# Side-chain swaps in a minibinder against Salmonella helicase IV

The starting design was an 85-residue helical minibinder that rested its first and fourth helices against helicase IV from Salmonella enterica I.

Target sequence, possibly a single domain of the protein: MTLLDESQLDALLDKLSGYAKEDERILVLARYHHLKPASLQKAATRWPKLQIDFMTIHASKGQQADYVILVGLQEGNDGFPAPARESIMESALLPQVKDFPDAEERRLLYVALTRARARVWLLFNKDNPSRFVEALKQLDVPVARKP

Starting binder sequence: HKKKKKKKKKKKKAIIKATKAFLRASRKKPLSKKEFKKLFKSFIRKIKKLGLSKKAIKRLKKAGKKIALNPDAEAIVAAIVLLAL

Backbone model:
Amino acid sequence: MTLLDESQLDALLDKLSGYAKEDERILVLARYHHLKPASLQKAATRWPKLQIDFMTIHASKGQQADYVILVGLQEGNDGFPAPARESIMESALLPQVKDFPDAEERRLLYVALTRARARVWLLFNKDNPSRFVEALKQLDVPVARKP
Amino acid sequence: HKKKKKKKKKKKKAIIKATKAFLRASRKKPLSKKEFKKLFKSFIRKIKKLGLSKKAIKRLKKAGKKIALNPDAEAIVAAIVLLAL
């Protein structure tokens, strides 16, 4: 599993074109559908030997791929984890059962990380990294400059 | 609130340290299935003593067979620990 700057997506797919077998599936995952990387619109032309699918993390439940590329690991409204809305009632109930405000978003991270049979890349915005990136760095998940 | 938060932060830090040591050890060299099971059992005992939830421990034990067959075992362990923290 590797943390990679989001600018390196195309370079990662270039590398996978030389590495992945023709029967191997690449699944690109995002929290929201509109985060689909623009370069995937021309994926059939740019990476004709790769089997690349894009879907939301929710839609990926029950699916598997050989390689998973998780994108959109940034803070903000379109980030992952999504901004939490805190209520007084939820705060009173949640601390006894769940000690973290991002419990649902952590379940989605679990889904994304468990879809791969072979390898996972986690693409993040280096200028606005998700707090999930910091948590993974605390576990010594490797950070690469290049794929 | 402050005492409970400090004790929980210390417990979380210890669980992270133990998880990090396990992931580092599993990454350094290819492990046989037997070597991985021994390393994984030792890890489970350590995080159990540190007070990771029974639900997370059960989930890790259930995943143990799949982890030995999955080349990206790091992702599964990291995901379960982050879910439990």
């Amino acid at each position: 599993m590797t943390l990679l700057d989001e600018s390196q997506l195309d370079a990662l797919l270039d590398k996978l074109s030389g590495y992945a077998k023709e029967d191997e599936r690449i699944l690109v995952l995002a929290r929201y559908h509109h985060l689909k990387p623009a370069s995937l619109q021309k994926a059939a032309t740019r990476w004709p030997k790769l089997q690349i699918d894009f879907m939301t993390i929710h839609a990926s439940k029950g699916q598997q791929a050989d390689y998973v590329i998780l994108v959109g690991l940034q803070e903000g409204n379109d980030g992952f984890p999504a901004p939490a809305r805190e209520s007084i009632m939820e705060s009173a109930l949640l601390p006894q059962v769940k000690d973290f405000p991002d419990a649902e978003e952590r379940r989605l991270l679990y889904v994304a990380l468990t879809r791969a049979r072979a390898r996972v890349w986690l693409l993040f915005n280096k200028d606005n990294p998700s707090r999930f990136v910091e948590a993974l760095k605390q576990l010594d998940v490797p950070v690469a400059r290049k794929p | 609130h402050k005492k409970k938060k400090k004790k929980k932060k210390k417990k979380k830090k210890a669980i992270i340290k133990a998880t990090k040591a396990f992931l580092r050890a599993s990454r350094k060299k290819p492990l046989s299935k037997k070597e991985f099971k021994k390393l994984f059992k030792s890890f489970i005992r350590k995080i159990k003593k540190l007070g990771l939830s029974k639900k997370a421990i059960k989930r890790l034990k259930k995943a143990g067979k799949k982890i030995a067959l999955n080349p990206d075992a790091e992702a599964i362990v990291a995901a379960i620990v982050l879910l439990a923290l």

On binder helix 1, Thr19 and Lys20 lay against target Leu139, while Lys20, Arg24 and Arg27 made polar contacts with target Asp140. Binder Asp72, in the loop before helix 4, hydrogen-bonded to the backbone of target Met1 and Val120. Helix 4 supplied mostly nonpolar contacts, with Ala75, Ala79, Ile80, Leu82 and Leu83 covering a target surface that included Met1, Arg106, Tyr110, Leu113 and Leu139.

All structures and outcomes reported here are a structural model's predictions, plausible but untested by experiment.

## Round 1: P71Q

With P71Q, the binder was predicted to bind more tightly, and this design became the current lead. In the binder loop, Pro71 had grazed target Arg117 and Ala118, and Gln71 made similarly light contact with target Gln64, Ala116 and Arg117. These contacts did not explain the gain, although removing proline's ring may have relaxed the loop.

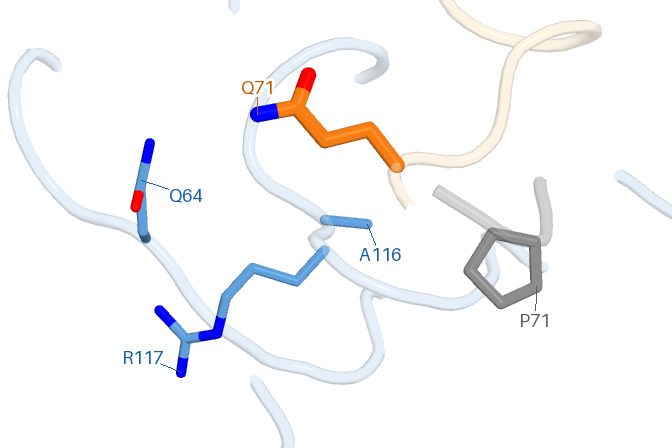
P71Q near target Gln64, Ala116 and Arg117, with the old binder laid onto the new pose, the old side chain in gray, the new one in orange and target residues in blue. Each close-up shows one of several predicted models, with close polar atoms joined by dashes; the text follows the consensus of the predictions, so the two can differ.

## Round 2: Q71V

Q71V left the prediction about where it was, and Gln71 stayed. Valine brushed target Arg117 and Ala118, as proline had. Since a small nonpolar residue served as well as glutamine, the earlier gain probably owed more to losing proline than to adding an amide.

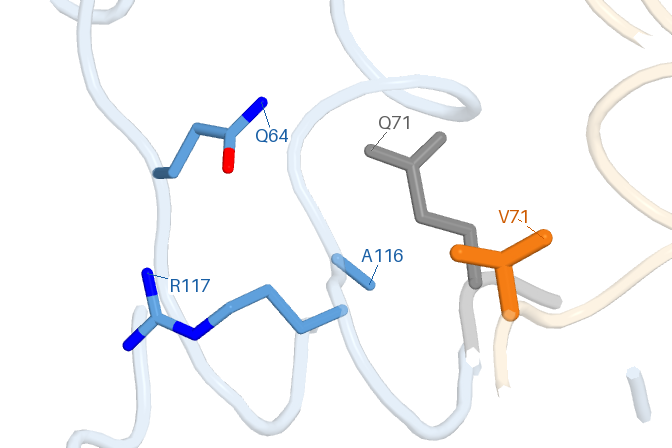
Q71V beside target Gln64, Ala116 and Arg117.

## Round 3: I16L

The I16L design came out level with the current lead in the prediction and was not kept. From binder helix 1, isoleucine and leucine both rested on target Leu139. The two differ in branching but share size and nonpolar character, which apparently sufficed here.

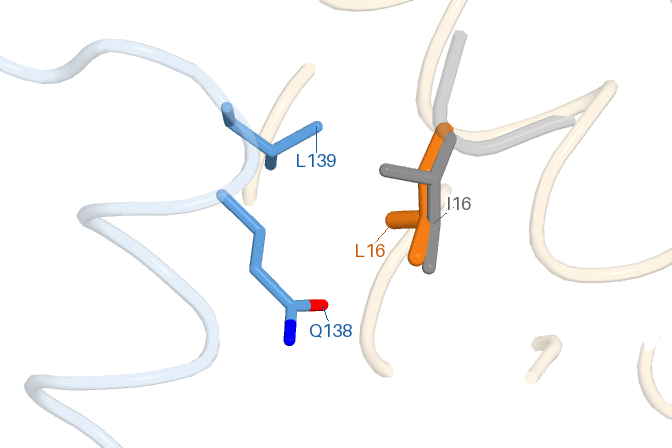
I16L with target Gln138 and Leu139.

## Round 4: R24F+L85F

R24F+L85F was predicted to bind more weakly and was dropped. Binder Arg24 had formed a salt bridge with target Asp140, whereas Phe24 found no lasting contact. At the binder's C-terminus, Phe85 replaced a light touch on target Arg106 with a backbone hydrogen bond, and binder Lys20 gained a salt bridge to target Asp140. Removing a positive charge beside that aspartate may have outweighed these additions, but the swaps were not tested separately.

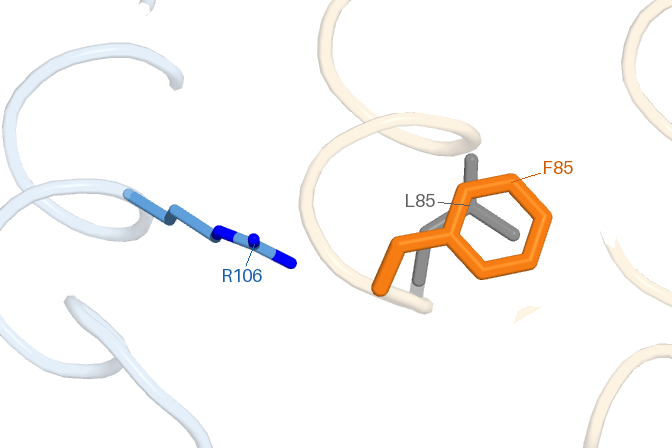
L85F next to target Arg106.

## Round 5: R24K

Predicted binding was essentially unchanged by R24K, so Arg24 remained. The shorter lysine only just reached target Asp140, and the salt bridge disappeared. That particular bridge therefore seemed dispensable, at least while the position stayed positively charged.

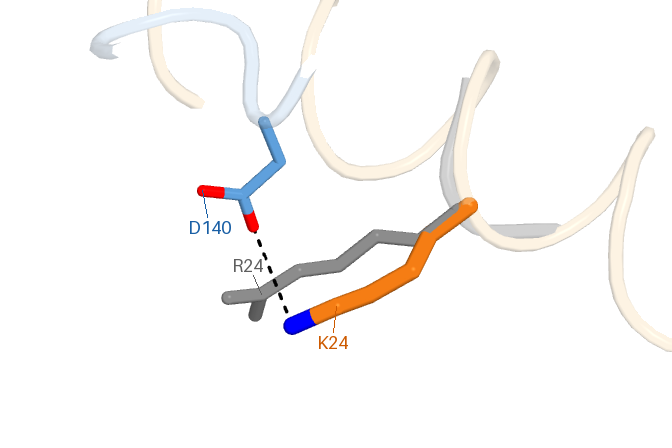
R24K next to target Asp140.

## Round 6: A75V

A75V came out far behind in the prediction and was discarded. Ala75, on binder helix 4, had nestled among target Met1, Leu113 and Val120. With valine there, the binder could not be placed reliably on the target. The space was probably too tight for a branched side chain.

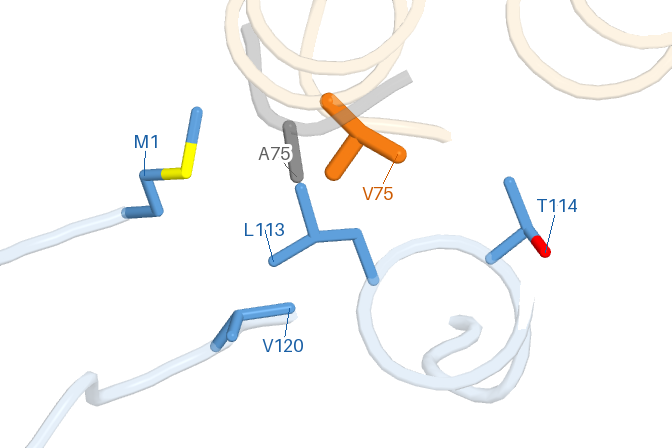
A75V among target Met1, Leu113, Thr114 and Val120.

## Round 7: I16V+D72L

Weaker binding was predicted for I16V+D72L, and neither swap was kept. Binder Leu72 lay along the target loop from Ala116 to Arg119 but could not reproduce aspartate's hydrogen bonds to the backbone of target Met1 and Val120. The smaller binder Val16 only skimmed target Leu139, although binder Leu23 now leaned on that residue. Either the lost hydrogen bonds or the looser fit at position 16 could have been responsible.

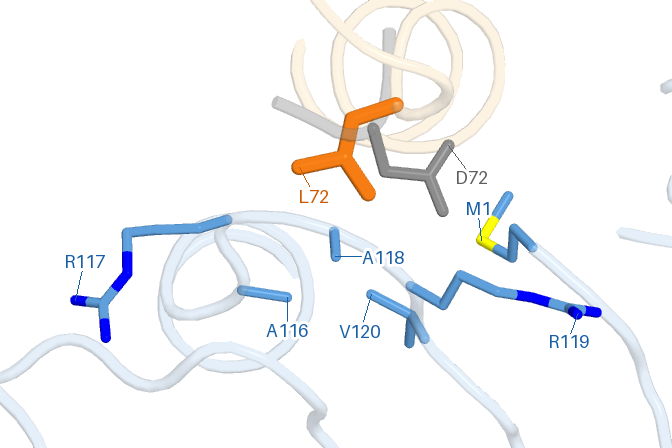
D72L with target Met1 and the stretch from Ala116 to Val120.

## Round 8: K8R+A79G

K8R+A79G came out far ahead in the prediction, and both swaps joined Gln71 in the current lead. Binder position 8 had no persistent target contact as lysine or arginine. On helix 4, Ala79 had pressed against target Tyr110 and Leu113, which Gly79 hardly touched. New contacts appeared elsewhere: binder Gln71 settled against target Arg117, binder Asp72 against target Met1, and binder Leu83 made a backbone hydrogen bond to target Arg106.

Glycine usually destabilizes a helix, but removing a methyl group here may have let helix 4 seat more closely. Location made A79G the likelier cause, though no variant isolated it.

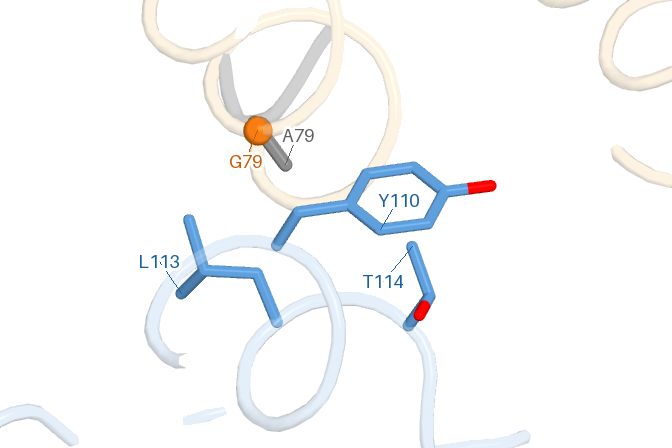
A79G facing target Tyr110, Leu113 and Thr114.

## Round 9: I76G

The binder carrying I76G was predicted to bind far more weakly and was set aside. Both isoleucine and glycine made only glancing contact with target Leu113 and Thr114, so local contacts did not explain the drop. Farther away, binder Ile16 and Arg24 lost packing against target Gln138 and Asp140, and binder Leu83 lost its hydrogen bond. Ile76 may have supported the binder's own fold, holding helices 1 and 4 in position.

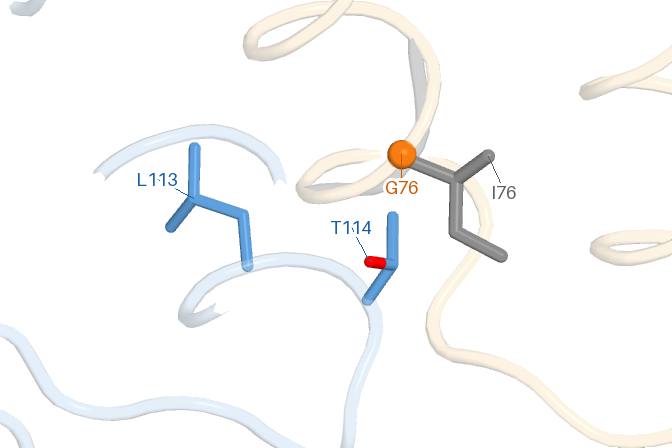
I76G near target Leu113 and Thr114.

## Round 10: R27K+D72E

R27K+D72E fell far behind the current lead in the prediction and was rejected. Binder Arg27 had held target Asp140 through a salt bridge and a hydrogen bond to its backbone, and Lys27 kept neither. Binder Glu72 lost aspartate's hydrogen bonds and merely brushed target Ala116, Arg117 and Ala118. Both swaps preserved charge, suggesting that side-chain length and shape mattered at one or both positions.

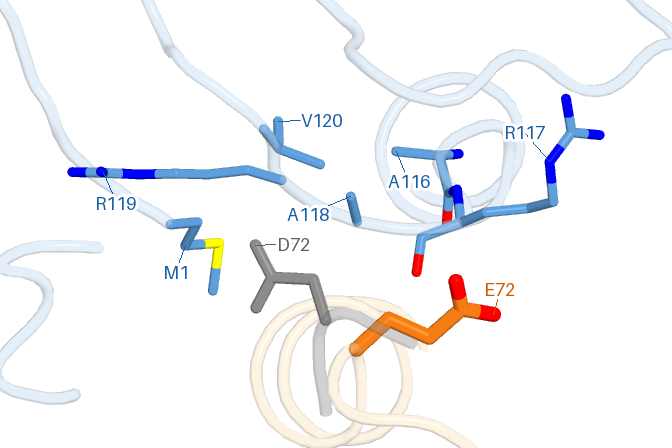
D72E with target Met1 and residues Ala116 through Val120.

## Round 11: Q71E+L85M

For Q71E+L85M, the prediction was weaker binding, and the current lead stood. Binder Glu71 lay against target Arg117 as glutamine had, with no salt bridge despite the opposite charges. Binder Met85 gave up leucine's nonpolar contact with target Phe100, and the hydrogen bond from binder Leu83 to target Arg106 also vanished. These losses pointed toward the binder's C-terminus without excluding an effect of Glu71.

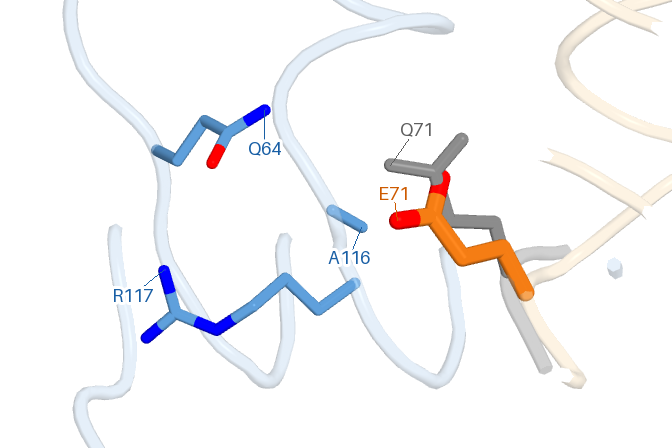
Q71E beside target Gln64, Ala116 and Arg117.

## Round 12: R27Y+D72W

R27Y+D72W was predicted to bind far more weakly and went no further. No dependable bound arrangement emerged, so new contacts could not be assigned. Bulky aromatic rings were presumably poor substitutes for the charged groups that had tied binder Arg27 to target Asp140 and binder Asp72 to the target backbone.

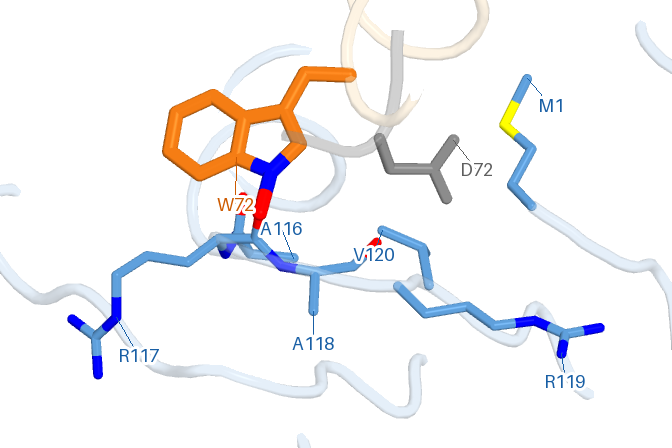
D72W with target Met1 and the segment from Ala116 to Val120.

## Round 13: E74D+L83I

The prediction put E74D+L83I far behind, and both helix 4 swaps were dropped. Binder Glu74 had rested on target Met1 and hydrogen-bonded to its backbone, but the shorter Asp74 scarcely reached it. Binder Ile83 still covered target Arg106, Arg107 and Tyr110, yet lacked the backbone hydrogen bond to Arg106. Contacts with target Asp140 and Phe100 also thinned. Shorter reach at position 74, branching next to the backbone at position 83, or both may have shifted the binder.

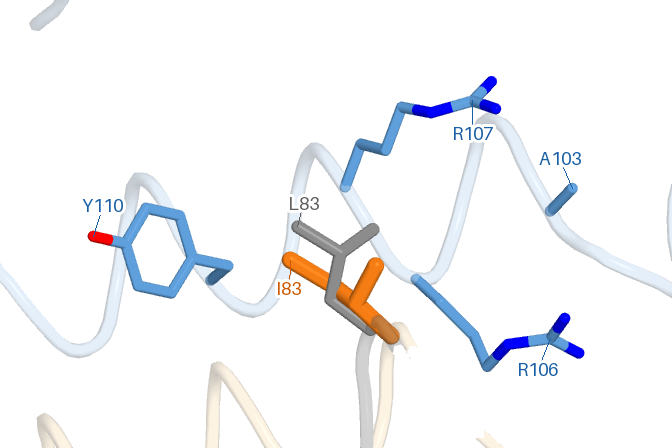
L83I among target Ala103, Arg106, Arg107 and Tyr110.

## Round 14: A75S+I80M

Much weaker binding was predicted with A75S+I80M, which was not retained. Binder Ala75 had occupied a nonpolar site and Ile80 had leaned on target Tyr110, but the variant's placement on the target was uncertain. A serine hydroxyl may have crowded position 75, as valine seemed to, though the flexible methionine could also have contributed.

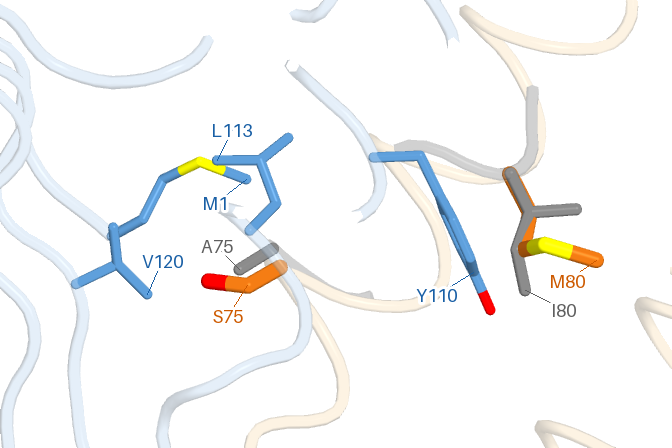
A75S+I80M with target Met1, Tyr110, Leu113 and Val120.

## Round 15: K20R

K20R made no appreciable difference to predicted binding, and the current lead was unchanged. Binder Arg20 kept lysine's contacts with target Leu139 and Asp140 and added a hydrogen bond to the backbone of target Gln138. Binder Lys55 also came close to target Arg107, and repulsion between these positive charges may have offset the new bond.

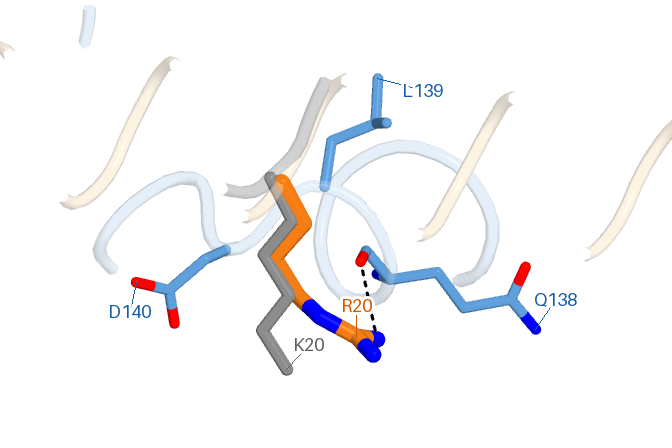
K20R beside target Gln138, Leu139 and Asp140.

## Round 16: K20R+L23F

K20R+L23F was predicted to bind more tightly, and both swaps entered the current lead. Binder Arg20 again hydrogen-bonded to the backbone of target Gln138. One helical turn away, Phe23 sat against target Leu139, which Leu23 had only grazed. Because K20R alone had been neutral, the gain was attributable to L23F, possibly in cooperation with Arg20. The larger ring probably filled a gap over the target leucine.

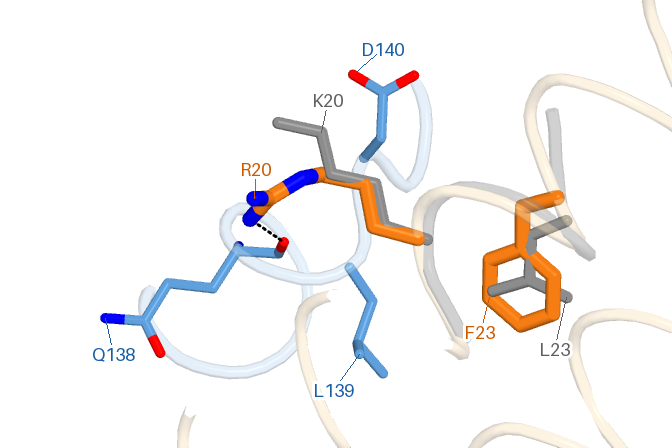
K20R+L23F facing target Gln138, Leu139 and Asp140.

## Round 17: I80K

I80K came out far behind in the prediction, so Ile80 was retained. Isoleucine had offered a nonpolar surface to the ring of target Tyr110, and with lysine the binder had no well-defined position on the target. The cost of burying a charge was a likely reason.

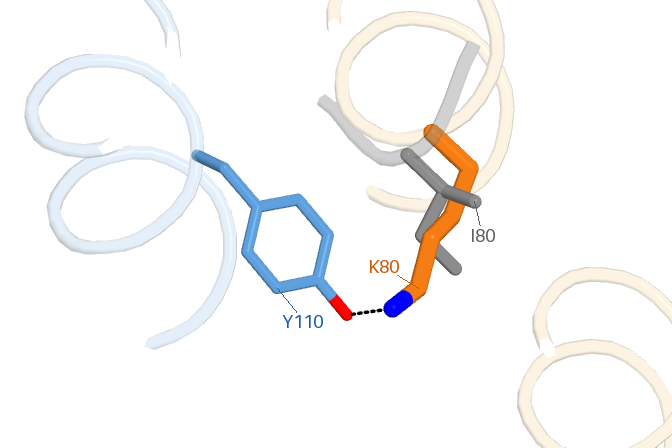
I80K next to target Tyr110.

## Round 18: L83E

L83E roughly tied with the current lead in the prediction and was not adopted. Binder Glu83 preserved both the packing against target Arg106, Arg107 and Tyr110 and the backbone hydrogen bond to Arg106. The neighboring arginines may have accommodated its charge. Like leucine, and unlike isoleucine, glutamate is unbranched at its first side-chain carbon, which may have helped preserve that bond.

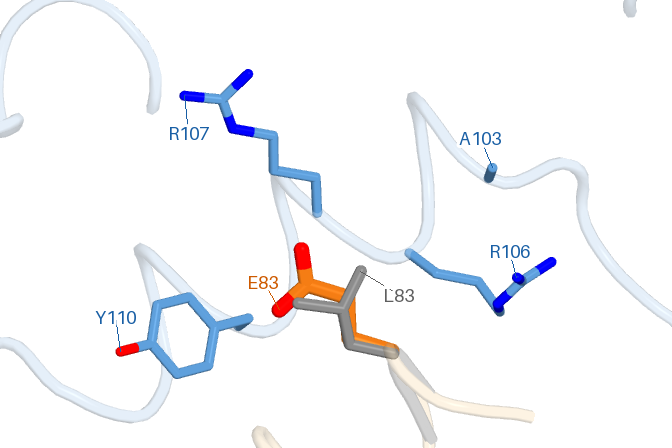
L83E among target Ala103, Arg106, Arg107 and Tyr110.

## The final design: K8R+K20R+L23F+P71Q+A79G

The best design overall came from round 16 and was predicted to bind far more tightly than the starting design, with a confidently modelled interface.

Final binder sequence: HKKKKKKRKKKKKAIIKATRAFFRASRKKPLSKKEFKKLFKSFIRKIKKLGLSKKAIKRLKKAGKKIALNQDAEAIVAGIVLLAL

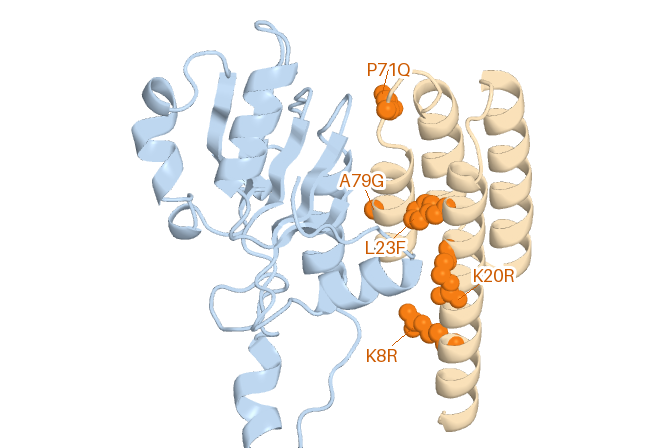
The whole final complex, with the target in pale blue, the binder in pale orange and the side chains that differ from the start as orange spheres.

## What the predictions favored against this target

On binder helix 1, the predictions favored covering target Leu139 with isoleucine or leucine at position 16, Thr19 and an aromatic ring at position 23. Positive side chains at binder positions 20, 24 and 27 suited target Asp140. Lysine sufficed at 24, whereas Arg27 was best left in place, although it was only ever changed together with Asp72.

In the binder loop, glutamine or valine was preferable to proline at position 71. Asp72 anchored the loop to the target backbone, and every paired swap that replaced it fell behind, even with its charge preserved.

On binder helix 4, the favored pattern was alanine at 75, glycine at 79 (introduced with Arg8) and nonpolar bulk at 76, 80 and 82. Binder Glu74 and Leu85 were also best retained, on the evidence of paired swaps, while position 83 accepted leucine or glutamate against target Arg106, Arg107 and Tyr110. The clearest changes to avoid, each predicted to weaken binding greatly on its own, were a larger branched side chain at 75, glycine at 76 and a positive charge at 80.